# Designing a nanobody against a P-II family nitrogen regulator

The target, a P-II family nitrogen regulator: MKMIIAYIRPERFDRVKEALVEKGFFALSVTEIRGRGAQKGITLRGGKVSIDLLPKLKLEIGVEDTFAESVVHIIREAAWTGKVGDGRIFVLPVDFSVRVRDEHITTT

The starting nanobody, numbered sequentially along its chain: QVQLQESGGGLVQAGGSLRLSCAASRSLSRRYGMNWYRQPPGMQRELVATILYDGDATYADSVKGRFTISRDRARNTVYLQMNSLKPEDTGVYYCNAQRISDDGGGGDQYWGQGTQVTVSS

Folding the sequences together gives this model.
């Protein structure tokens, strides 16, 4: 099992969500965040560059190992603009997961 | 309750090509990914390629550019075209259908019995 964490442009969320649902991946969590990457923030009046935190969405998706690369591909293509600030995707191993409703721990 | 049957394996010289087929006993919904795994001699089974319902495909690094996974939904069949074969591609190739679970905790899986691919140098 993998946890996929993606930081994407807020305006790309609908495209990413629709691509995931179309391909059979229904579950995801979304968090509004502010972040800074290689993008230097916004240019202020007068041509000065200010380093600010920019709005991004954090997507979290638990997925079977088999489909981890597929989900990364889906998100990357749907979120892509080609410009600095497109975001980043992390893939984390999950030691085990537990459904809160279940009485037993499943280690897969 | 889904049966998978692989075919198309065999002996081939290095640099050659083979096409594997996997026939499913019935159609599978978009909730299933179709996969090819291989087990080299004395090694663990490893994922080779995945194809989603709409044809979106991913590949292991070791086979990118040489192998192509495809599907024919009308025939309930998945293919693996293997080009530029190397001795290290030798192994038993398994077709797998895995249901995409809502929580990533594992869905139903179905396995074929495997087909032998042997690449001679």
């Amino acid at each position: 099992m993998k946890m996929i964490i993606a930081y994407i442009r807020p305006e790309r969320f609908d495209r990413v969500k629709e691509a995931l649902v179309e391909k059979g991946f229904f579950a995801l969590s979304v968090t509004e965040i502010r972040g800074r990457g290689a993008q230097k923030g916004i240019t202020l009046r007068g041509g000065k560059v200010s380093i600010d935190l920019l709005p991004k969405l954090k997507l979290e998706i638990g997925v079977e190992d088999t489909f981890a690369e597929s989900v990364v591909h889906i998100i990357r293509e749907a979120a892509w603009t080609g410009k600095v600030g497109d975001g980043r995707i992390f893939v984390l191993p999950v030691d085990f997961s537990v459904r809160v409703r279940d009485e037993h721990i499943t280690t897969t | 309750q889904v049966q998978l049957q692989e075919s198309g394996g065999g002996l081939v010289q290095a640099g050659g090509s083979l096409r594997l087929s996997c026939a499913a006993s019935r159609s599978l919904s978009r909730r299933y990914g179709m996969n090819w795994y291989r087990q080299p001699p004395g090694m663990q089974r490893e994922l080779v390629a995945t194809i989603l319902y709409d044809g979106d495909a991913t590949y292991a690094d070791s086979v990118k550019g040489r192998f192509t996974i495809s599907r024919d939904r009308a025939r309930n069949t998945v293919y693996l075209q293997m080009n530029s074969l190397k001795p290290e591609d030798t192994g038993v190739y398994y077709c797998n259908a895995q249901r995409i679970s809502d929580d990533g905790g594992g869905g139903d899986q179905y396995w074929g019995q495997g087909t032998q691919v042997t690449v001679s140098s």

None of these binders has been made or assayed; all structures and binding effects are predictions.

## CDR1 and CDR2 against the target's 22–26 stretch and Phe67

With Arg31Ile in CDR1, is the binder predicted to become less sticky toward the target?

Result: Yes, far less sticky. The arginine only grazes target Phe26, and the isoleucine candidate cannot be placed reliably on the target. So light a contact does not explain so large a loss.

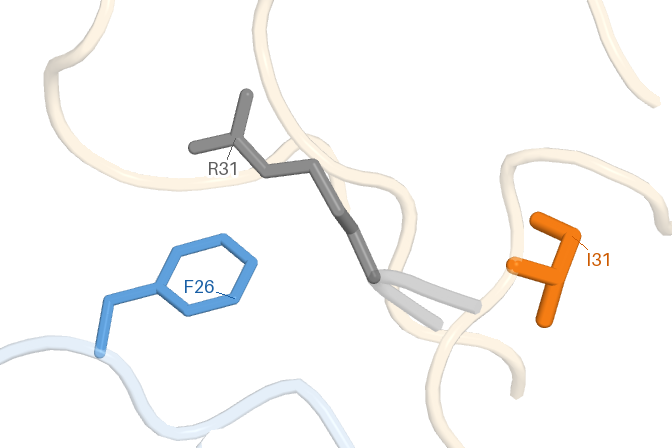
Arg31Ile overlaid on the earlier pose near target Phe26, with the old side chain gray, the new one orange and the target blue. In every panel, a dashed line is a polar contact in that particular model; the description keeps to bonds found in a majority of the models.

Is predicted binding gained or reduced with Leu52Gln and Asp54Ser in CDR2?

Result: Greatly reduced. Binder Leu52 rests against target Lys23, Phe25 and Phe67, while binder Asp54 forms a salt bridge with that lysine. The candidate has no dependable pose. A polar amide may suit the two aromatic rings poorly, but the replacements cannot be judged separately.

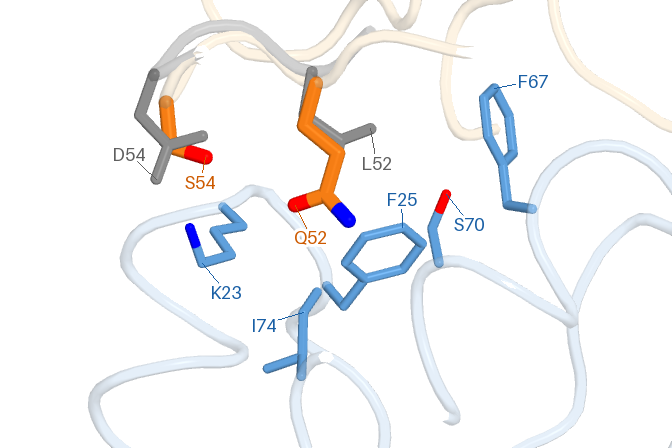
Leu52Gln and Asp54Ser overlaid on the earlier pose near target Lys23, Phe25 and Phe67.

What is the net effect on predicted binding when the running best takes Gly33His in CDR1?

Result: A large net loss. The glycine lies just within reach of target Phe67, and with histidine the modelled complex becomes uncertain. There may be too little room here for a side chain. The starting design remains the running best.

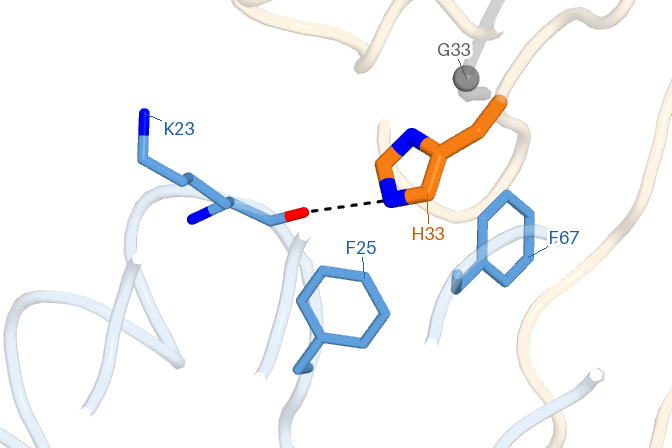
Gly33His beside target Lys23, Phe25 and Phe67.

## CDR1, CDR3 and the target's loops and chain ends

Do Arg30Lys in CDR1 and Gly106Pro in CDR3 make the modelled binder less sticky?

Result: No, it becomes stickier, and both replacements are carried forward. Binder Arg30 hydrogen-bonds to the backbone of target Glu22, whereas the lysine lies against target Gly24 and Phe26. The glycine only skims target Glu64, whereas the proline meets target Met1 and Thr108 and may stiffen CDR3. Either replacement, or both, could supply the gain.

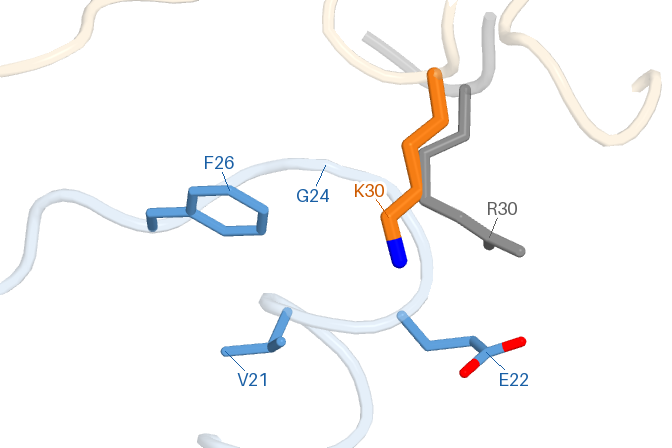
Arg30Lys beside target Glu22, Gly24 and Phe26.

Is predicted binding gained or reduced with Lys30Arg in CDR1 and Asp102Ala in CDR3?

Result: Sharply reduced. The restored arginine gives up the lysine's packing against target Gly24 and Phe26 and merely brushes target Lys23. Binder Arg31 also loses its hydrogen bond to the backbone of target Gly24. Binder position 102 makes only faint contact either way, which points toward position 30 without proving it responsible.

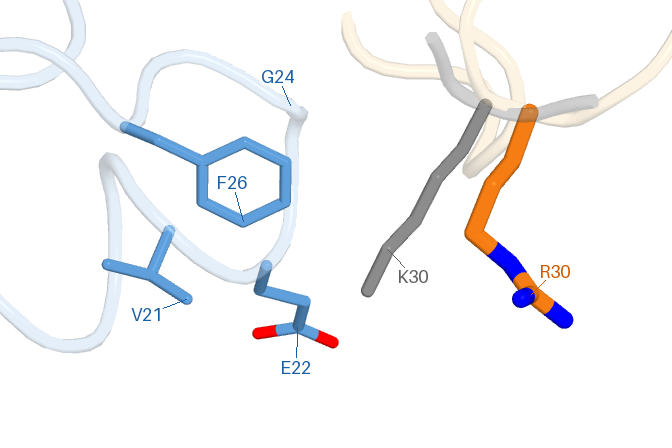
Lys30Arg beside target Glu22, Gly24 and Phe26.

What is the net effect on computed binding of Ile100Pro and Pro106Ala, both in CDR3?

Result: A net loss. Proline keeps the isoleucine's contacts with target Phe25 and Phe67 but misses Gly24, and alanine keeps target Thr108 but misses Met1. Thinner packing at either site is a plausible cause.

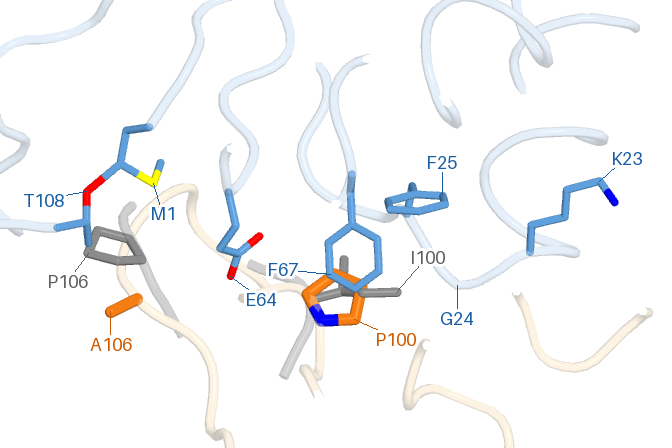
Ile100Pro and Pro106Ala with target Met1, Gly24, Phe25, Phe67 and Thr108.

With Arg99Lys in its CDR3, is the binder expected to become less sticky?

Result: No, about equally sticky. Both side chains are positive and scarcely reach target Glu64 and Phe67, so the interface probably changes little. The running best keeps its arginine.

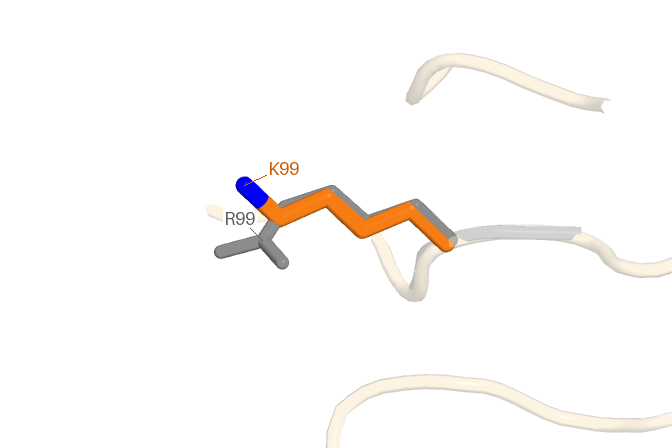
The binder's Arg99Lys, with no target residue near enough to draw.

Is predicted binding gained or reduced with Ile100Leu and Gly105Pro in CDR3?

Result: Greatly reduced. Leucine covers target Gly24, Phe25 and Phe67 as isoleucine does, and binder position 105 stays in only light contact, so the direct contacts explain little. Elsewhere, binder Arg31 and Thr50 lose hydrogen bonds to the target backbone while other bonds form, suggesting a shift in how the binder sits.

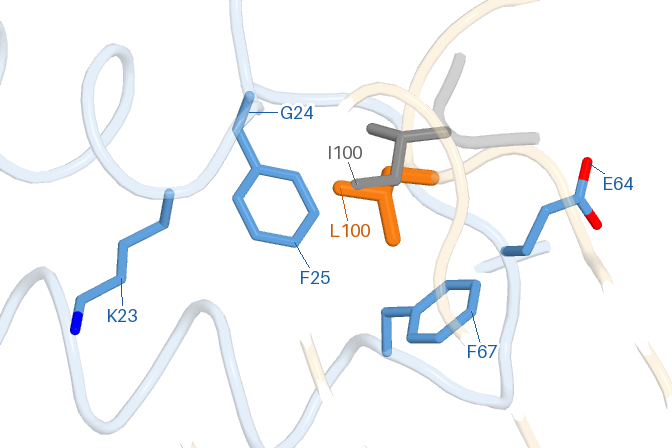
Ile100Leu beside target Gly24, Phe25 and Phe67.

What is the predicted net effect on binding of Tyr59Arg in CDR2 with Pro106Tyr in CDR3?

Result: A net loss. Either residue at binder position 59 only grazes target Glu69. The new tyrosine keeps the proline's contacts with target Met1 and Thr108 and adds target Ser97, Thr106 and Thr107. The proline's hold on loop shape may matter more than wider contact, though the arginine could also be costly.

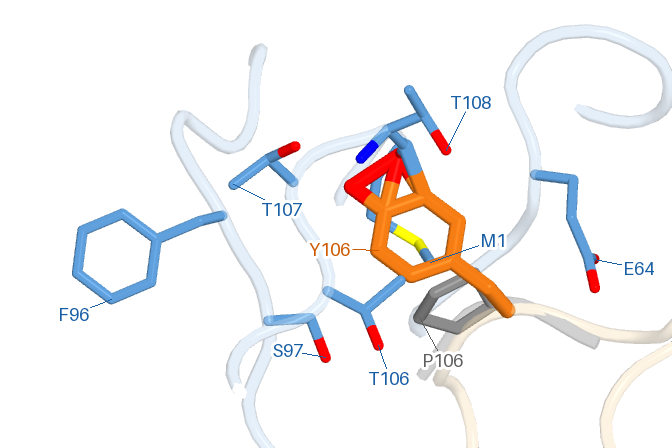
Pro106Tyr among target Met1, Ser97, Thr106, Thr107 and Thr108.

## Around the target's Glu22, Lys23, Thr66 and Phe67

Do Asn35His in CDR1 and Asp54Trp in CDR2 leave the modelled binder less sticky?

Result: No, stickier, and this candidate becomes the running best. The asparagine simply rests on target Thr66; histidine also hydrogen-bonds to it and reaches target Phe67. Tryptophan trades the aspartate's salt bridge with target Lys23 for packing against target Glu22 and a hydrogen bond to its backbone. Both rings offer a flat surface with a hydrogen-bonding nitrogen, which may suit these partly polar sites, but their separate contributions are unknown.

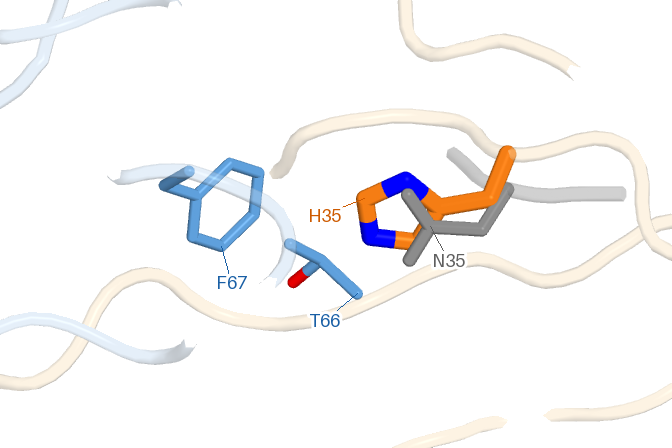
Asn35His beside target Thr66 and Phe67.

Is computed binding gained or reduced with Gln98Val and Asp103Pro in CDR3?

Result: Heavily reduced. Binder Gln98 lies against target Glu64 and Phe67 and hydrogen-bonds to target Thr66, while binder Asp103 pairs with target Arg99. No trustworthy pose emerges for the candidate. Neither new side chain can make those polar interactions, which may explain the drop.

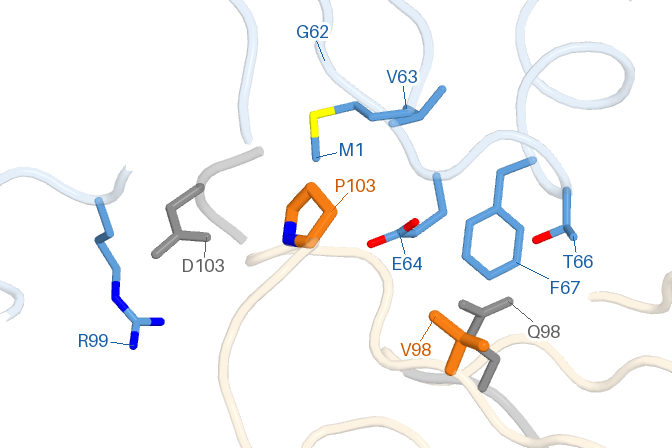
Gln98Val and Asp103Pro with target Glu64, Thr66, Phe67 and Arg99.

What is the net effect on predicted binding of Gly33Arg in CDR1 with Leu52Asp in CDR2?

Result: A large net loss. Arginine turns the glycine's faint contact with target Phe67 into packing and bonds to the backbone of target Lys23. Aspartate forms a salt bridge with that lysine but gives up the leucine's contacts with target Phe25 and Phe67. Binder His35 also loses its bond to target Thr66. Crowding charges beside an aromatic patch probably costs more than the new bonds return.

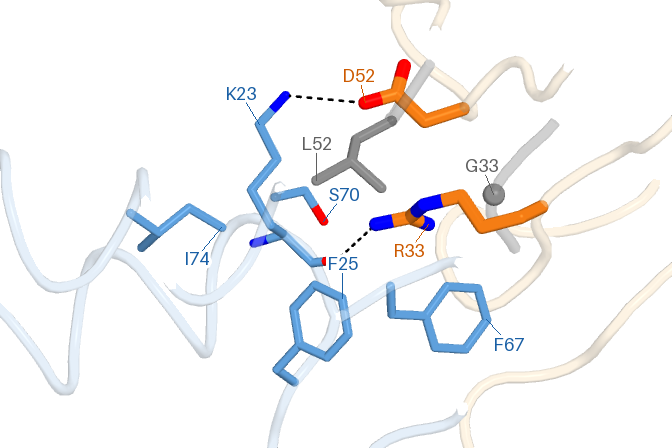
Gly33Arg and Leu52Asp beside target Lys23, Phe25 and Phe67.

With Asp56Lys in CDR2 and Asp102Ser in CDR3, is the binder predicted to be less sticky?

Result: Yes, much less sticky. Binder Asp56 forms a salt bridge with target Lys23, whereas binder Asp102 hardly reaches target Ala27. Repulsion between the two lysines is a reasonable guess, but the candidate's placement is uncertain and neither replacement is tried alone.

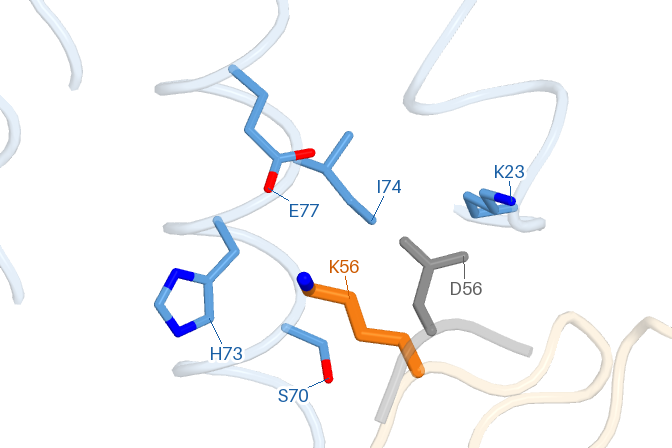
Asp56Lys near target Lys23, Ser70, His73 and Ile74.

## CDR3 at the target's tail and CDR2 along the Ser70 helix

Is predicted binding gained or reduced with Gly105Thr in CDR3?

Result: Gained, and the threonine joins the running best. The glycine skims target Met1, Glu64 and Ser97, and the threonine just as lightly meets target Glu64, Ser97 and Arg99. The firmer additions lie elsewhere: binder Lys30 bonds to the backbone of target Val21, and binder Pro106 recovers its packing against target Met1. Threonine may act indirectly, by steadying a glycine-rich loop in a useful shape.

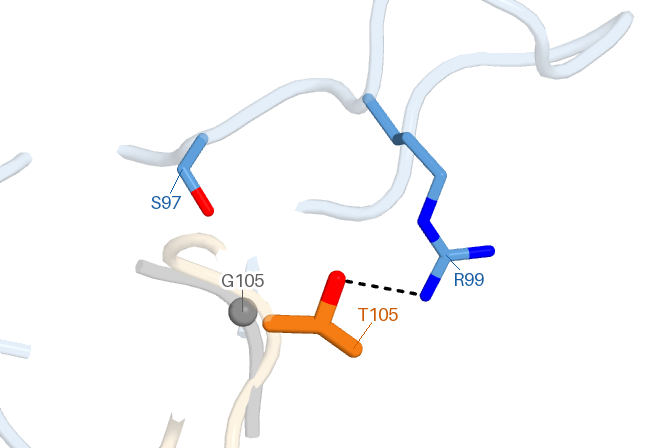
Gly105Thr near target Ser97 and Arg99.

What is the net effect on modelled binding when the running best takes Thr50Gln in CDR2?

Result: A net loss. Glutamine keeps the threonine's contact with target Phe67 and adds hydrogen bonds to target Ser70 and the Thr66 backbone. However, binder Lys30 loses its links to target Val21 and Glu22, and binder Leu52 parts from target Ser70. Fitting the longer side chain seems to disturb other contacts.

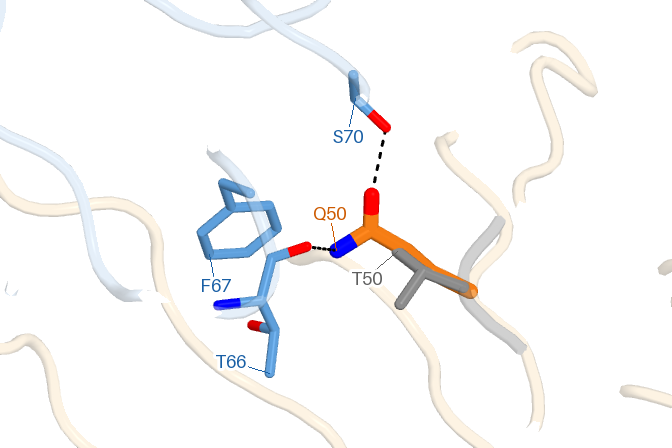
Thr50Gln beside target Thr66, Phe67 and Ser70.

Does Pro106Leu in CDR3 make the modelled binder less sticky?

Result: Yes, less sticky. Proline touches both target Met1 and Thr108, while leucine keeps only Met1, although the backbone of binder Gly104 gains a bond to target Thr108. This lone replacement shows that the predictions prefer the proline, perhaps for its rigidity, in line with the alanine and tyrosine candidates.

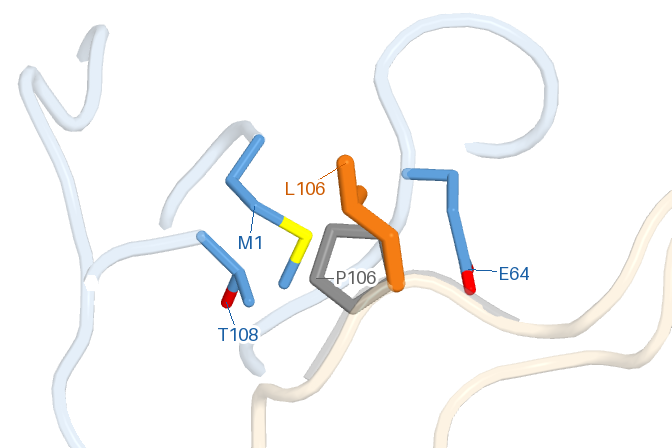
Pro106Leu beside target Met1, Glu64 and Thr108.

Is predicted binding gained or reduced with Thr58Asn in CDR2 and Asp102His in CDR3?

Result: Reduced. The threonine sits against target Glu69 and Ser70. Asparagine keeps the first contact and hydrogen-bonds to target Ser70 and His73, but the binder's framework Lys64 loses its salt bridge to target Glu69. That trade may be unfavorable, though the histidine, which like the aspartate only brushes target Ala27, could contribute.

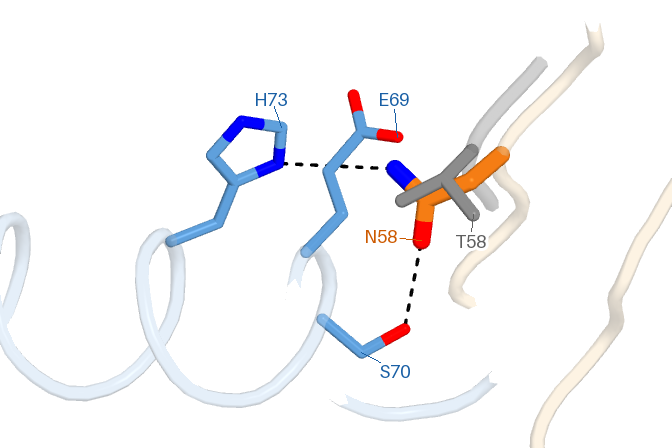
Thr58Asn beside target Glu69, Ser70 and His73.

What is the net effect on computed binding of Leu52Phe in CDR2?

Result: A large net loss. Leucine fits against target Phe25, Phe67 and Ser70; phenylalanine keeps both rings and reaches target Lys23 and Ile74. Meanwhile binder Lys30 loses its interactions with target Val21, Glu22 and Phe26. The extra bulk probably shifts the binder, so hydrophobicity alone seems insufficient here.

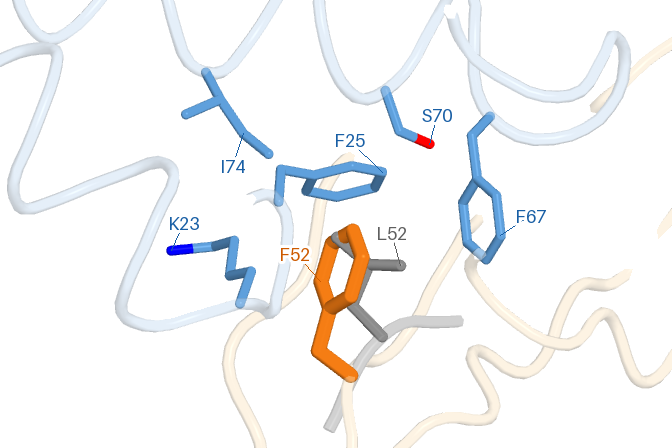
Leu52Phe among target Lys23, Phe25, Phe67, Ser70 and Ile74.

With Gly33Ser in CDR1 and Thr105Gln in CDR3, is the binder expected to be less sticky?

Result: Yes, far less sticky. The glycine makes only glancing contact with target Phe67, as the threonine does with target Glu64, Ser97 and Arg99. The candidate has no reliable pose, so contacts cannot settle the cause. The loss fits a need for glycine at binder position 33, but the glutamine may share the blame.

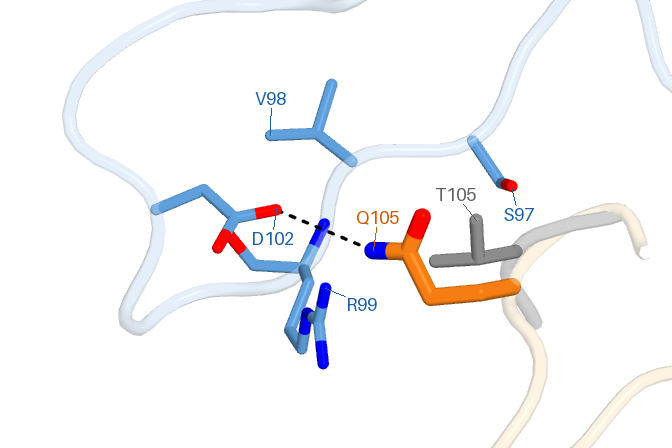
Thr105Gln near target Ser97, Val98 and Arg99.

## The whole interface

The best design overall carries Arg30Lys, Asn35His, Asp54Trp, Gly105Thr and Gly106Pro. It is predicted to bind far better than the starting nanobody, and its interface is modelled with confidence.

Its sequence: QVQLQESGGGLVQAGGSLRLSCAASRSLSKRYGMHWYRQPPGMQRELVATILYWGDATYADSVKGRFTISRDRARNTVYLQMNSLKPEDTGVYYCNAQRISDDGTPGDQYWGQGTQVTVSS

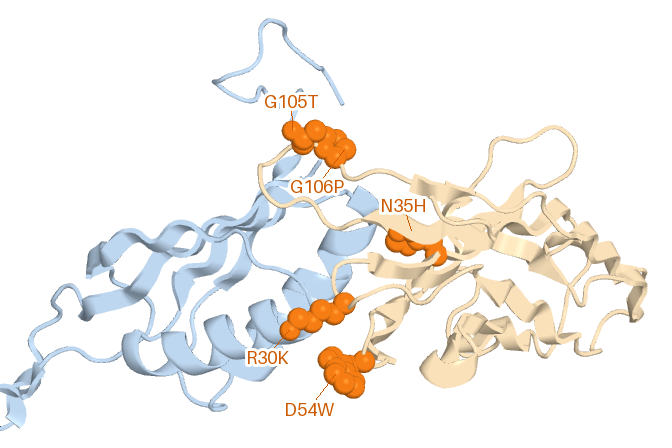
The final complex, with the target pale blue, the binder pale orange and side chains that differ from the start as orange spheres.

Over the target's Phe25 and Phe67, the predictions favor medium-sized aliphatic side chains, binder Leu52 and Ile100, with a compact Thr50 and no side chain at position 33. At neighboring target Thr66, the favored design uses residues that both pack and hydrogen-bond, binder His35 and Gln98.

Around that center, it pairs opposite charges: binder Lys30 with target Glu22, binder Asp56 with target Lys23, binder Lys64 with target Glu69, and binder Asp103 with target Arg99. Binder Lys30, Arg31 and Trp54 also donate hydrogen bonds to the target backbone at Val21, Gly24 and Glu22, respectively. In CDR3, the predictions favor Thr105 followed by Pro106, whose ring meets the target's Met1 and Thr108. Single replacements support the preferences at binder positions 31, 33, 50, 52, 105 and 106; the rest are inferred from paired replacements or modelled contacts.

The predictions argue against enlarging binder position 33, putting a polar or bulky aromatic residue at 52, lengthening 50, or reversing the charge at 56. They also warn against judging a replacement by its own new contacts, since several candidates gain those while losing established ones elsewhere and are predicted to bind less well.